The target was a GSKIP domain-containing protein from Nyssorhynchus: MPNNQGRIEKYHSYCDDDIIDWSTEATAIIEDIAQHIKEATLSKILKPTLSESFMNLTTLEDKRMCIKVSAVGLEVVGDEYDQNEKDRLELKRYETPYALLSDLSPSYINAFGNNLENALKQYLETSSNK

The starting binder was a nanobody, numbered sequentially along its chain: QVQLVESGGGLVQPGGSLRLSCAASGFNFSYYAMNWVRQPPGKGLEWVSDISQTGSHKTYVDSVEGRFTIIRDNDKKMVYLQMTSLKTEDTAVYYCAKDGDIYAFNAGDHEGQGTQVTVSS

A model of the two together, with the target as the first chain:
């Protein structure tokens, strides 16, 4: 049973490695922000290419969006899951998922501010006791 | 170690029903969307369905929409695929996979052996 199909080098260079790279990046993003969102999944409807992948995200506000992940960063390409609206008048592009959440998720911003305030209170209380 | 153990396949007549099960262990199950993929005889892998971490969103390939239902139980770390109105075209080995693994998935590299579904007229 021939598994190499006589084209191992060509098969290896065209299929899995390039697609996995941008899907791997999207998966890493999802893992990095899992605690700051309701959920996120790789899109299975919008297939990855050599240059991009798509993920679906639901914020803590229950807002849904579709995000293109590529070398230029994260772009919101739809206001629902699995939507790639190429004719959007305004495309928001973000260098990091945290910049995206800072712009689009008030609950993320409020949680960040509360964590900073709690850390400062703990620092001040510890310094006062010593 | 990640383990995904598929079961529930079998031989069924067209129009029949089956429920596939996938038992997951060795990773944080609730962190990942889960998928079913299948490999028909002599063909490559086809994505079939996914379900989001909370179960609130489910997606299906067009050819099974309305006939298959994906379900998850995070407490038991289980994924199910309820299949109805089966067709001969649904004959395949079925595998489950976590998100992130589906585009790199090869049947030989997968921890589970899959579960065979055969729909024979």
């Amino acid at each position: 049973m021939p598994n190499n199909q006589g084209r191992i080098e060509k098969y290896h260079s065209y299929c899995d490695d390039d697609i996995i790279d941008w899907s791997t990046e999207a998966t890493a993003i999802i893992e990095d922000i899992a605690q700051h969102i309701k959920e996120a999944t790789l899109s299975k409807i919008l297939k990855p290419t050599l240059s991009e992948s798509f993920m679906n995200l639901t914020t803590l506000e229950d807002k849904r969006m579709c995000i293109k992940v590529s070398a230029v960063g994260l772009e919101v390409v739809g206001d629902e899951y699995d939507q790639n609206e190429k004719d959007r008048l305004e495309l928001k592009r973000y260098e990091t998922p945290y910049a995206l959440l800072s712009d689009l998720s008030p609950s993320y911003i409020n949680a960040f501010g509360n964590n900073l305030e709690n850390a400062l209170k703990q620092y001040l209380e510890t310094s006062s006791n010593k | 170690q990640v383990q995904l153990v598929e079961s529930g396949g079998g031989l069924v007549q067209p129009g029949g029903s089956l429920r596939l099960s996938c038992a997951a262990s060795g990773f944080n199950f609730s962190y990942y969307a889960m998928n079913w993929v299948r490999q028909p005889p002599g063909k490559g892998l086809e994505w079939v369905s996914d379900i989001s971490q909370t179960g609130s969103h489910k997606t299906y390939v067009d050819s099974v929409e309305g006939r298959f239902t994906i379900i998850r139980d995070n407490d038991k770390k289980m994924v199910y695929l309820q299949m109805t109105s089966l067709k001969t075209e649904d004959t395949a080995v079925y595998y489950c996979a976590k998100d992130g693994d589906i585009y790199a998935f090869n049947a030989g590299d997968h921890e589970g052996q899959g579960t065979q579904v055969t729909v024979s007229s």

All effects on binding described here, like the structures behind them, were computed by a prediction model and not measured at the bench.

The first mutant carried Y103->N, at a binder tyrosine that lay against target S23 and P48 and hydrogen-bonded to the backbone of S43. The change was predicted to be neutral, and the parent sequence stayed as it was. The asparagine only grazed target D21 and S23, which suggested that the ring's contacts were dispensable.

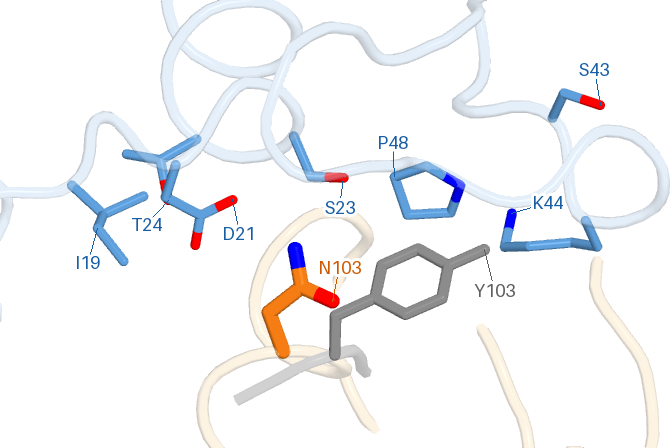
Y103->N near target D21, S23, S43 and P48, with the old side chain gray, the new one orange and target residues blue. The close-ups each come from a single predicted structure, whose polar contacts are dashed; some don't hold up in repeat predictions, and the text doesn't count them.

Next came A33->S + N35->E + S56->I. In the binder, A33 rested on target T41, N35 just reached target K44, and S56 hydrogen-bonded to target E39. This mutant was expected to be a far weaker binder and was dropped. It had no reliable pose, so no single change could be blamed, although isoleucine lacked the hydroxyl that had bonded to E39.

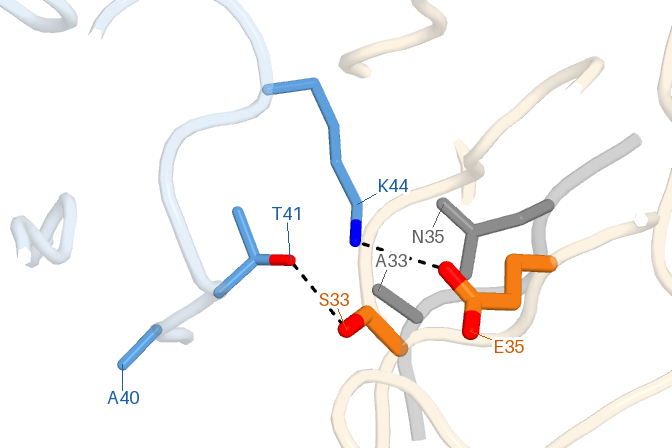
A33->S + N35->E beside target A40, T41 and K44.

T59->R replaced a binder threonine that leaned on target I45. The change was predicted to be strongly deleterious, and threonine stayed. The nanobody could no longer be placed with confidence; plausibly, a long, charged side chain was a poor match for that hydrophobic contact.

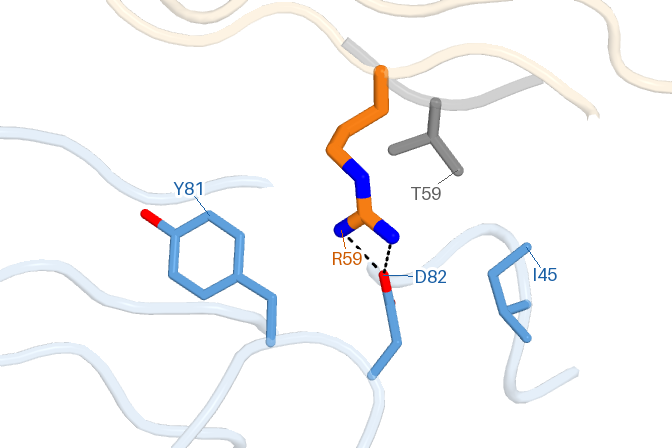
T59->R with target I45, Y81 and D82.

D99->L altered a binder aspartate that formed a salt bridge with target K44, touched L42 and hydrogen-bonded to its backbone. A much weaker binder was expected, and the change was discarded. No dependable pose emerged. Leucine, though branched much like aspartate, could supply neither the charge nor the side-chain hydrogen bond, which probably explained the loss.

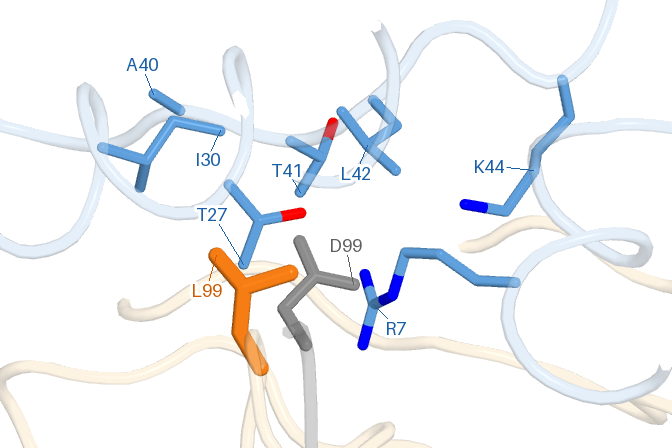
D99->L among target T41, L42 and K44.

S30->N involved a binder serine with no consistent contact to the target. It was predicted to be beneficial, and this mutant became the parent sequence. The asparagine found no regular partner either, so the contacts did not explain the gain.

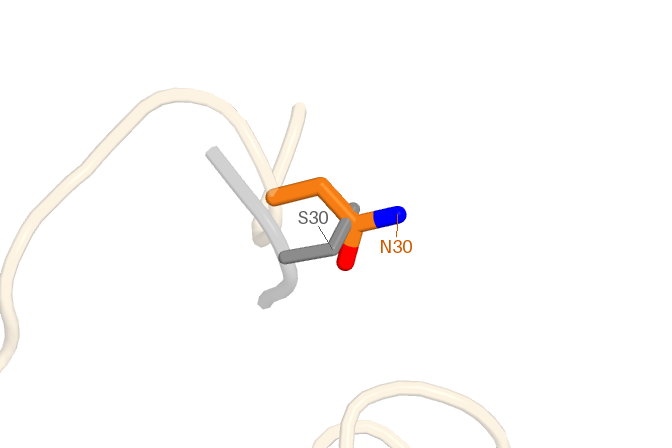
S30->N, with no target residue near enough to be drawn.

On that background, Q53->R exchanged a binder glutamine that sat against target E39 and hydrogen-bonded to the backbone of A40. The mutant was expected to be a weaker binder and was set aside. Arginine touched target A34 and bonded to the backbones of A34, I37 and K38, while its own backbone bonded to E39. Binder S52, however, lost its packing against E39. The new bonds may have come at the cost of a snug fit around that glutamate.

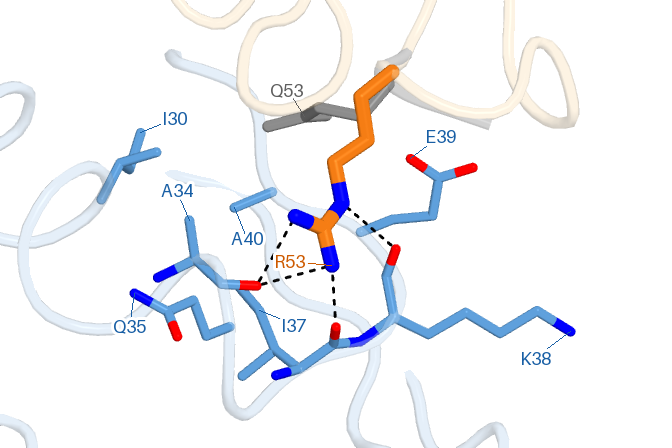
Q53->R alongside target A34, I37, K38, E39 and A40.

The following mutant combined Y31->W + D50->Y + S52->N. Binder Y31 had touched target A34, D50 had lain against target K44 in a salt bridge, and S52 had packed and hydrogen-bonded with target E39. Together the changes were predicted to be severely deleterious, and none was kept. The pose was too uncertain to read. Trading the lysine's acidic partner for a bulky ring was one possible cause, but it was not tested alone.

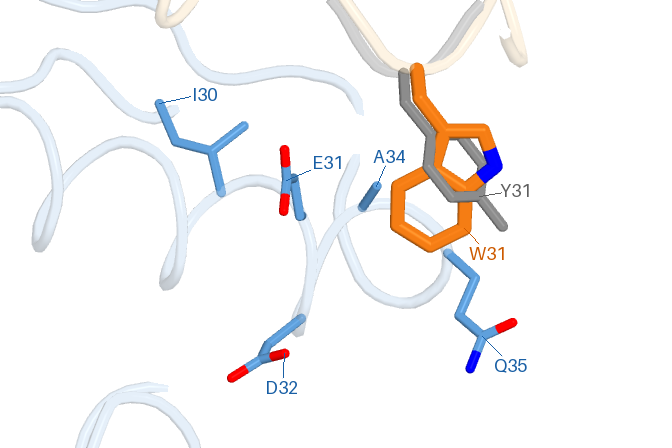
Y31->W near target E31, A34 and Q35, with the mutant laid onto the earlier design's pose.

D99->M returned to the binder aspartate that engaged target L42 and paired with K44. This mutant was expected to be a far weaker binder, so aspartate remained. As with leucine, there was no trustworthy pose. A flexible nonpolar side chain had now fared as a branched one had, pointing to a need for the carboxylate.

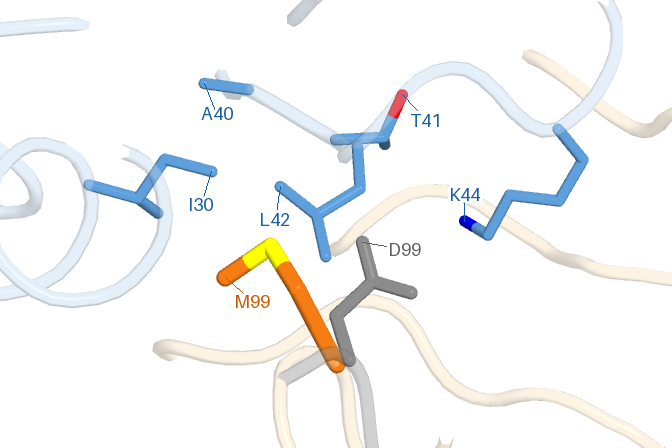
D99->M near target T41, L42 and K44, with the mutant overlaid on the earlier design's pose.

Then came S52->T + S56->K + I102->V. Both binder serines hydrogen-bonded to target E39, with S52 also packed against it, while I102 rested on target K44. The combination was predicted to be highly deleterious, leaving the parent sequence in place. No convincing pose was found. Lysine might have seemed a natural partner for E39, but target K38 and R64 were nearby and could have repelled it.

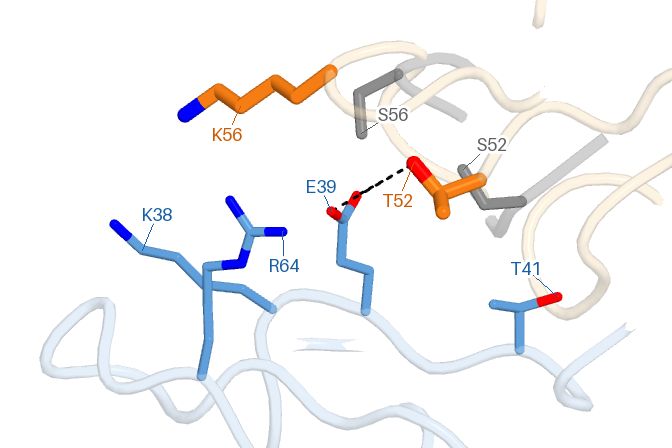
S52->T + S56->K with target K38, E39, T41 and R64.

S52->T was also tried alone, at the same binder serine that met target E39. A stronger binder was expected, and the change entered the parent sequence. Threonine kept the hydrogen bond and packing with E39 and added contact with target T41, although binder D50 no longer packed against K44. Its extra methyl group probably filled space while the hydroxyl went on bonding. The previous mutant's loss therefore seemed to lie in its other changes, or in their combination.

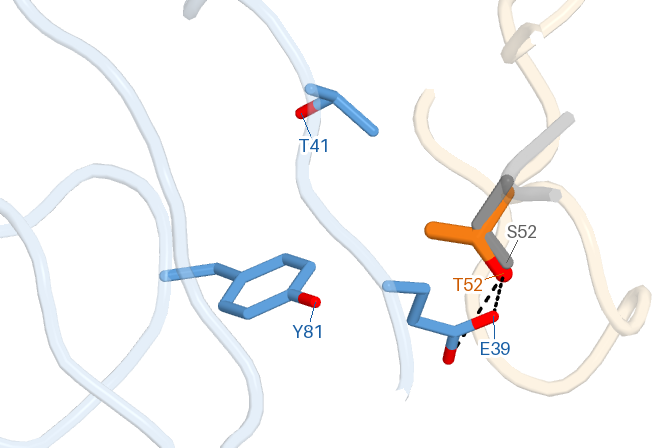
S52->T next to target E39, T41 and Y81.

N106->D put a negative charge at a binder position that made no lasting contact with the target. The prediction was neutral, and asparagine was retained. The aspartate was equally unengaged, so its charge presumably had little to act on.

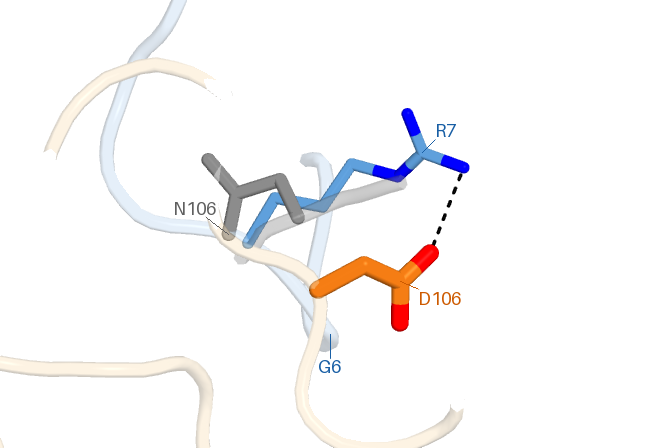
N106->D near target G6 and R7, with the old binder laid onto the new pose.

In H57->Y + I102->V + D109->K, the binder's histidine had lain against target R64 and Y81, its isoleucine had touched K44, and its aspartate had no stable partner. This mutant was expected to bind about as well as the parent sequence and was not adopted. Tyrosine and valine preserved the old contacts, lysine made no steady ones, and binder T52 gained contact with target Y81. Ring for ring and branch for branch appeared tolerable, though opposing effects could have cancelled.

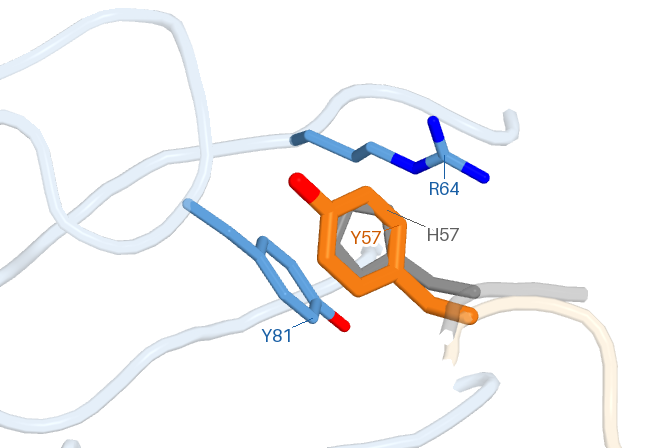
H57->Y beside target R64 and Y81.

Another mutant joined Y31->N + I102->V + A107->P. In the current parent sequence, neither Y31 nor A107 consistently touched the target, while I102 lay on target K44. The set was predicted to be beneficial, and all three changes were carried forward. Binder N31 brushed target A34, V102 stayed on K44, and P107 had no regular contact. Proline may have stiffened its loop, but the contacts offered no clear explanation, and no change could be credited individually.

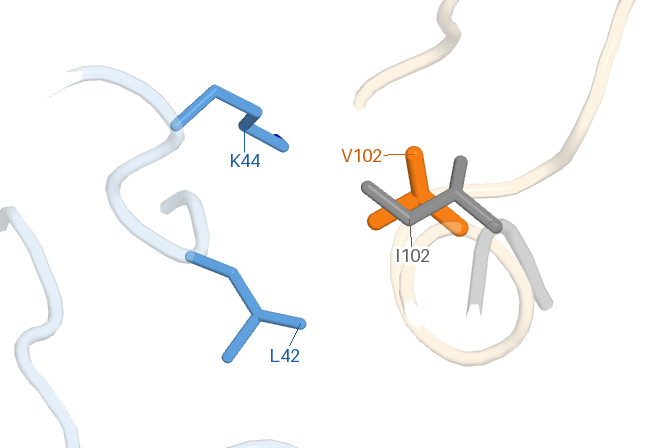
I102->V with target L42 and K44.

S56->M replaced the binder serine whose hydroxyl bonded to target E39. The result was expected to be a weaker binder, so serine was kept. Methionine made only glancing contact with E39, and binder T54 lost its packing against target K38. The small hydrogen-bonding side chain seemed to matter, in keeping with the mutants that had carried isoleucine or lysine here.

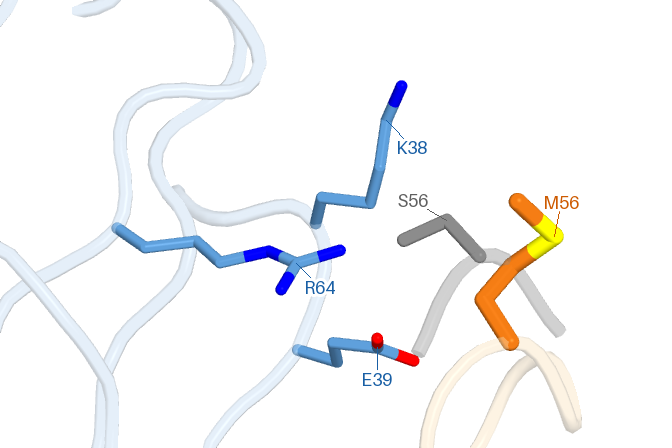
S56->M near target K38, E39 and R64.

T52->F + H57->D + A104->V changed the binder threonine that bonded to target E39 and nestled against E39, T41 and Y81, the histidine on target R64 and Y81, and an alanine with no settled contact. The set was predicted to be strongly deleterious and was rejected. Phenylalanine touched target E39, A40, T41, N56 and Y81 but gave up the hydrogen bond. Binder D57 formed a salt bridge with R64 and a hydrogen bond with Y81, yet brought its negative charge close to E39. Binder V104 skimmed target D21, and T59 lost contact with target I45. The missing hydroxyl and the charge repulsion probably outweighed the additions, though their shares could not be separated.

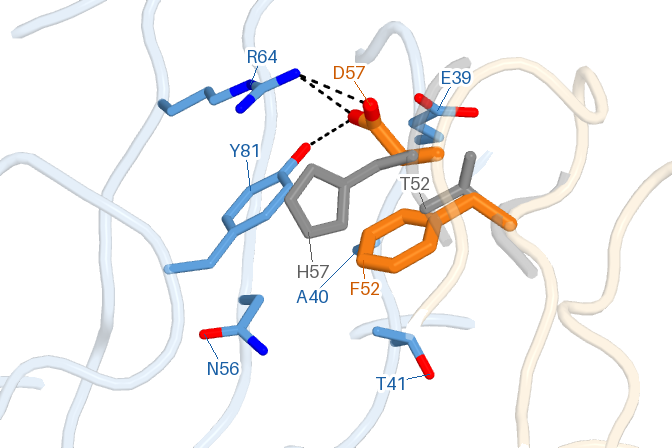
T52->F + H57->D among target E39, T41, R64 and Y81.

The best design overall carried S30->N + Y31->N + S52->T + I102->V + A107->P. It had a confidently modelled interface and was expected to be a far stronger binder than the start.

Its sequence was: QVQLVESGGGLVQPGGSLRLSCAASGFNFNNYAMNWVRQPPGKGLEWVSDITQTGSHKTYVDSVEGRFTIIRDNDKKMVYLQMTSLKTEDTAVYYCAKDGDVYAFNPGDHEGQGTQVTVSS

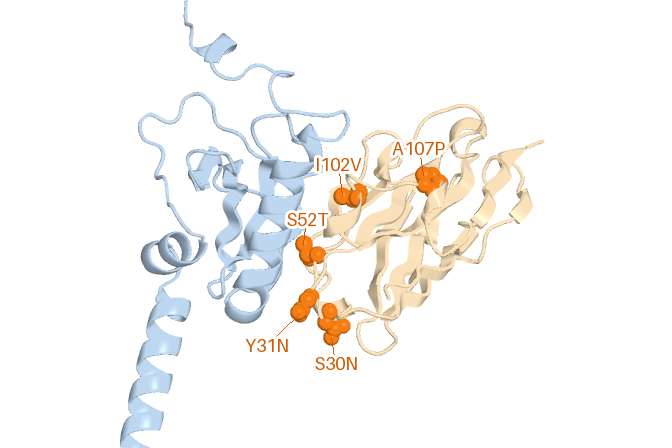
The whole final complex, with the target pale blue, the binder pale orange and side chains that differ from the start as orange spheres.

The predictions favored a binder that gripped the target from E39 to I45. Around target E39, they preferred small hydroxyl-bearing side chains, with threonine at binder position 52 and serine at 56, alongside T54, which was never varied. Glutamine at 53, bonded to the backbone of target A40, did better than arginine. Target K44 was met by the binder's acidic D50 and D99, a hydrogen bond from N35, and packing from W47 and V102; of these, D99 had the clearest support from single changes. Binder A33 on target T41, T59 on I45, a ring at 57 against R64 and Y81, and Y32 bonded to target E31 rounded out the interface, while binder positions 103 and 106 each tolerated a substitution.

The predictions disfavored nonpolar residues at 99, arginine at 59 and larger side chains without a hydroxyl at 56. Less certainly, since these came in combinations, they also disfavored bulky rings at 50 or 52 and an acid near target E39. Added contacts did not appear to make up for disturbing the polar partners of that glutamate.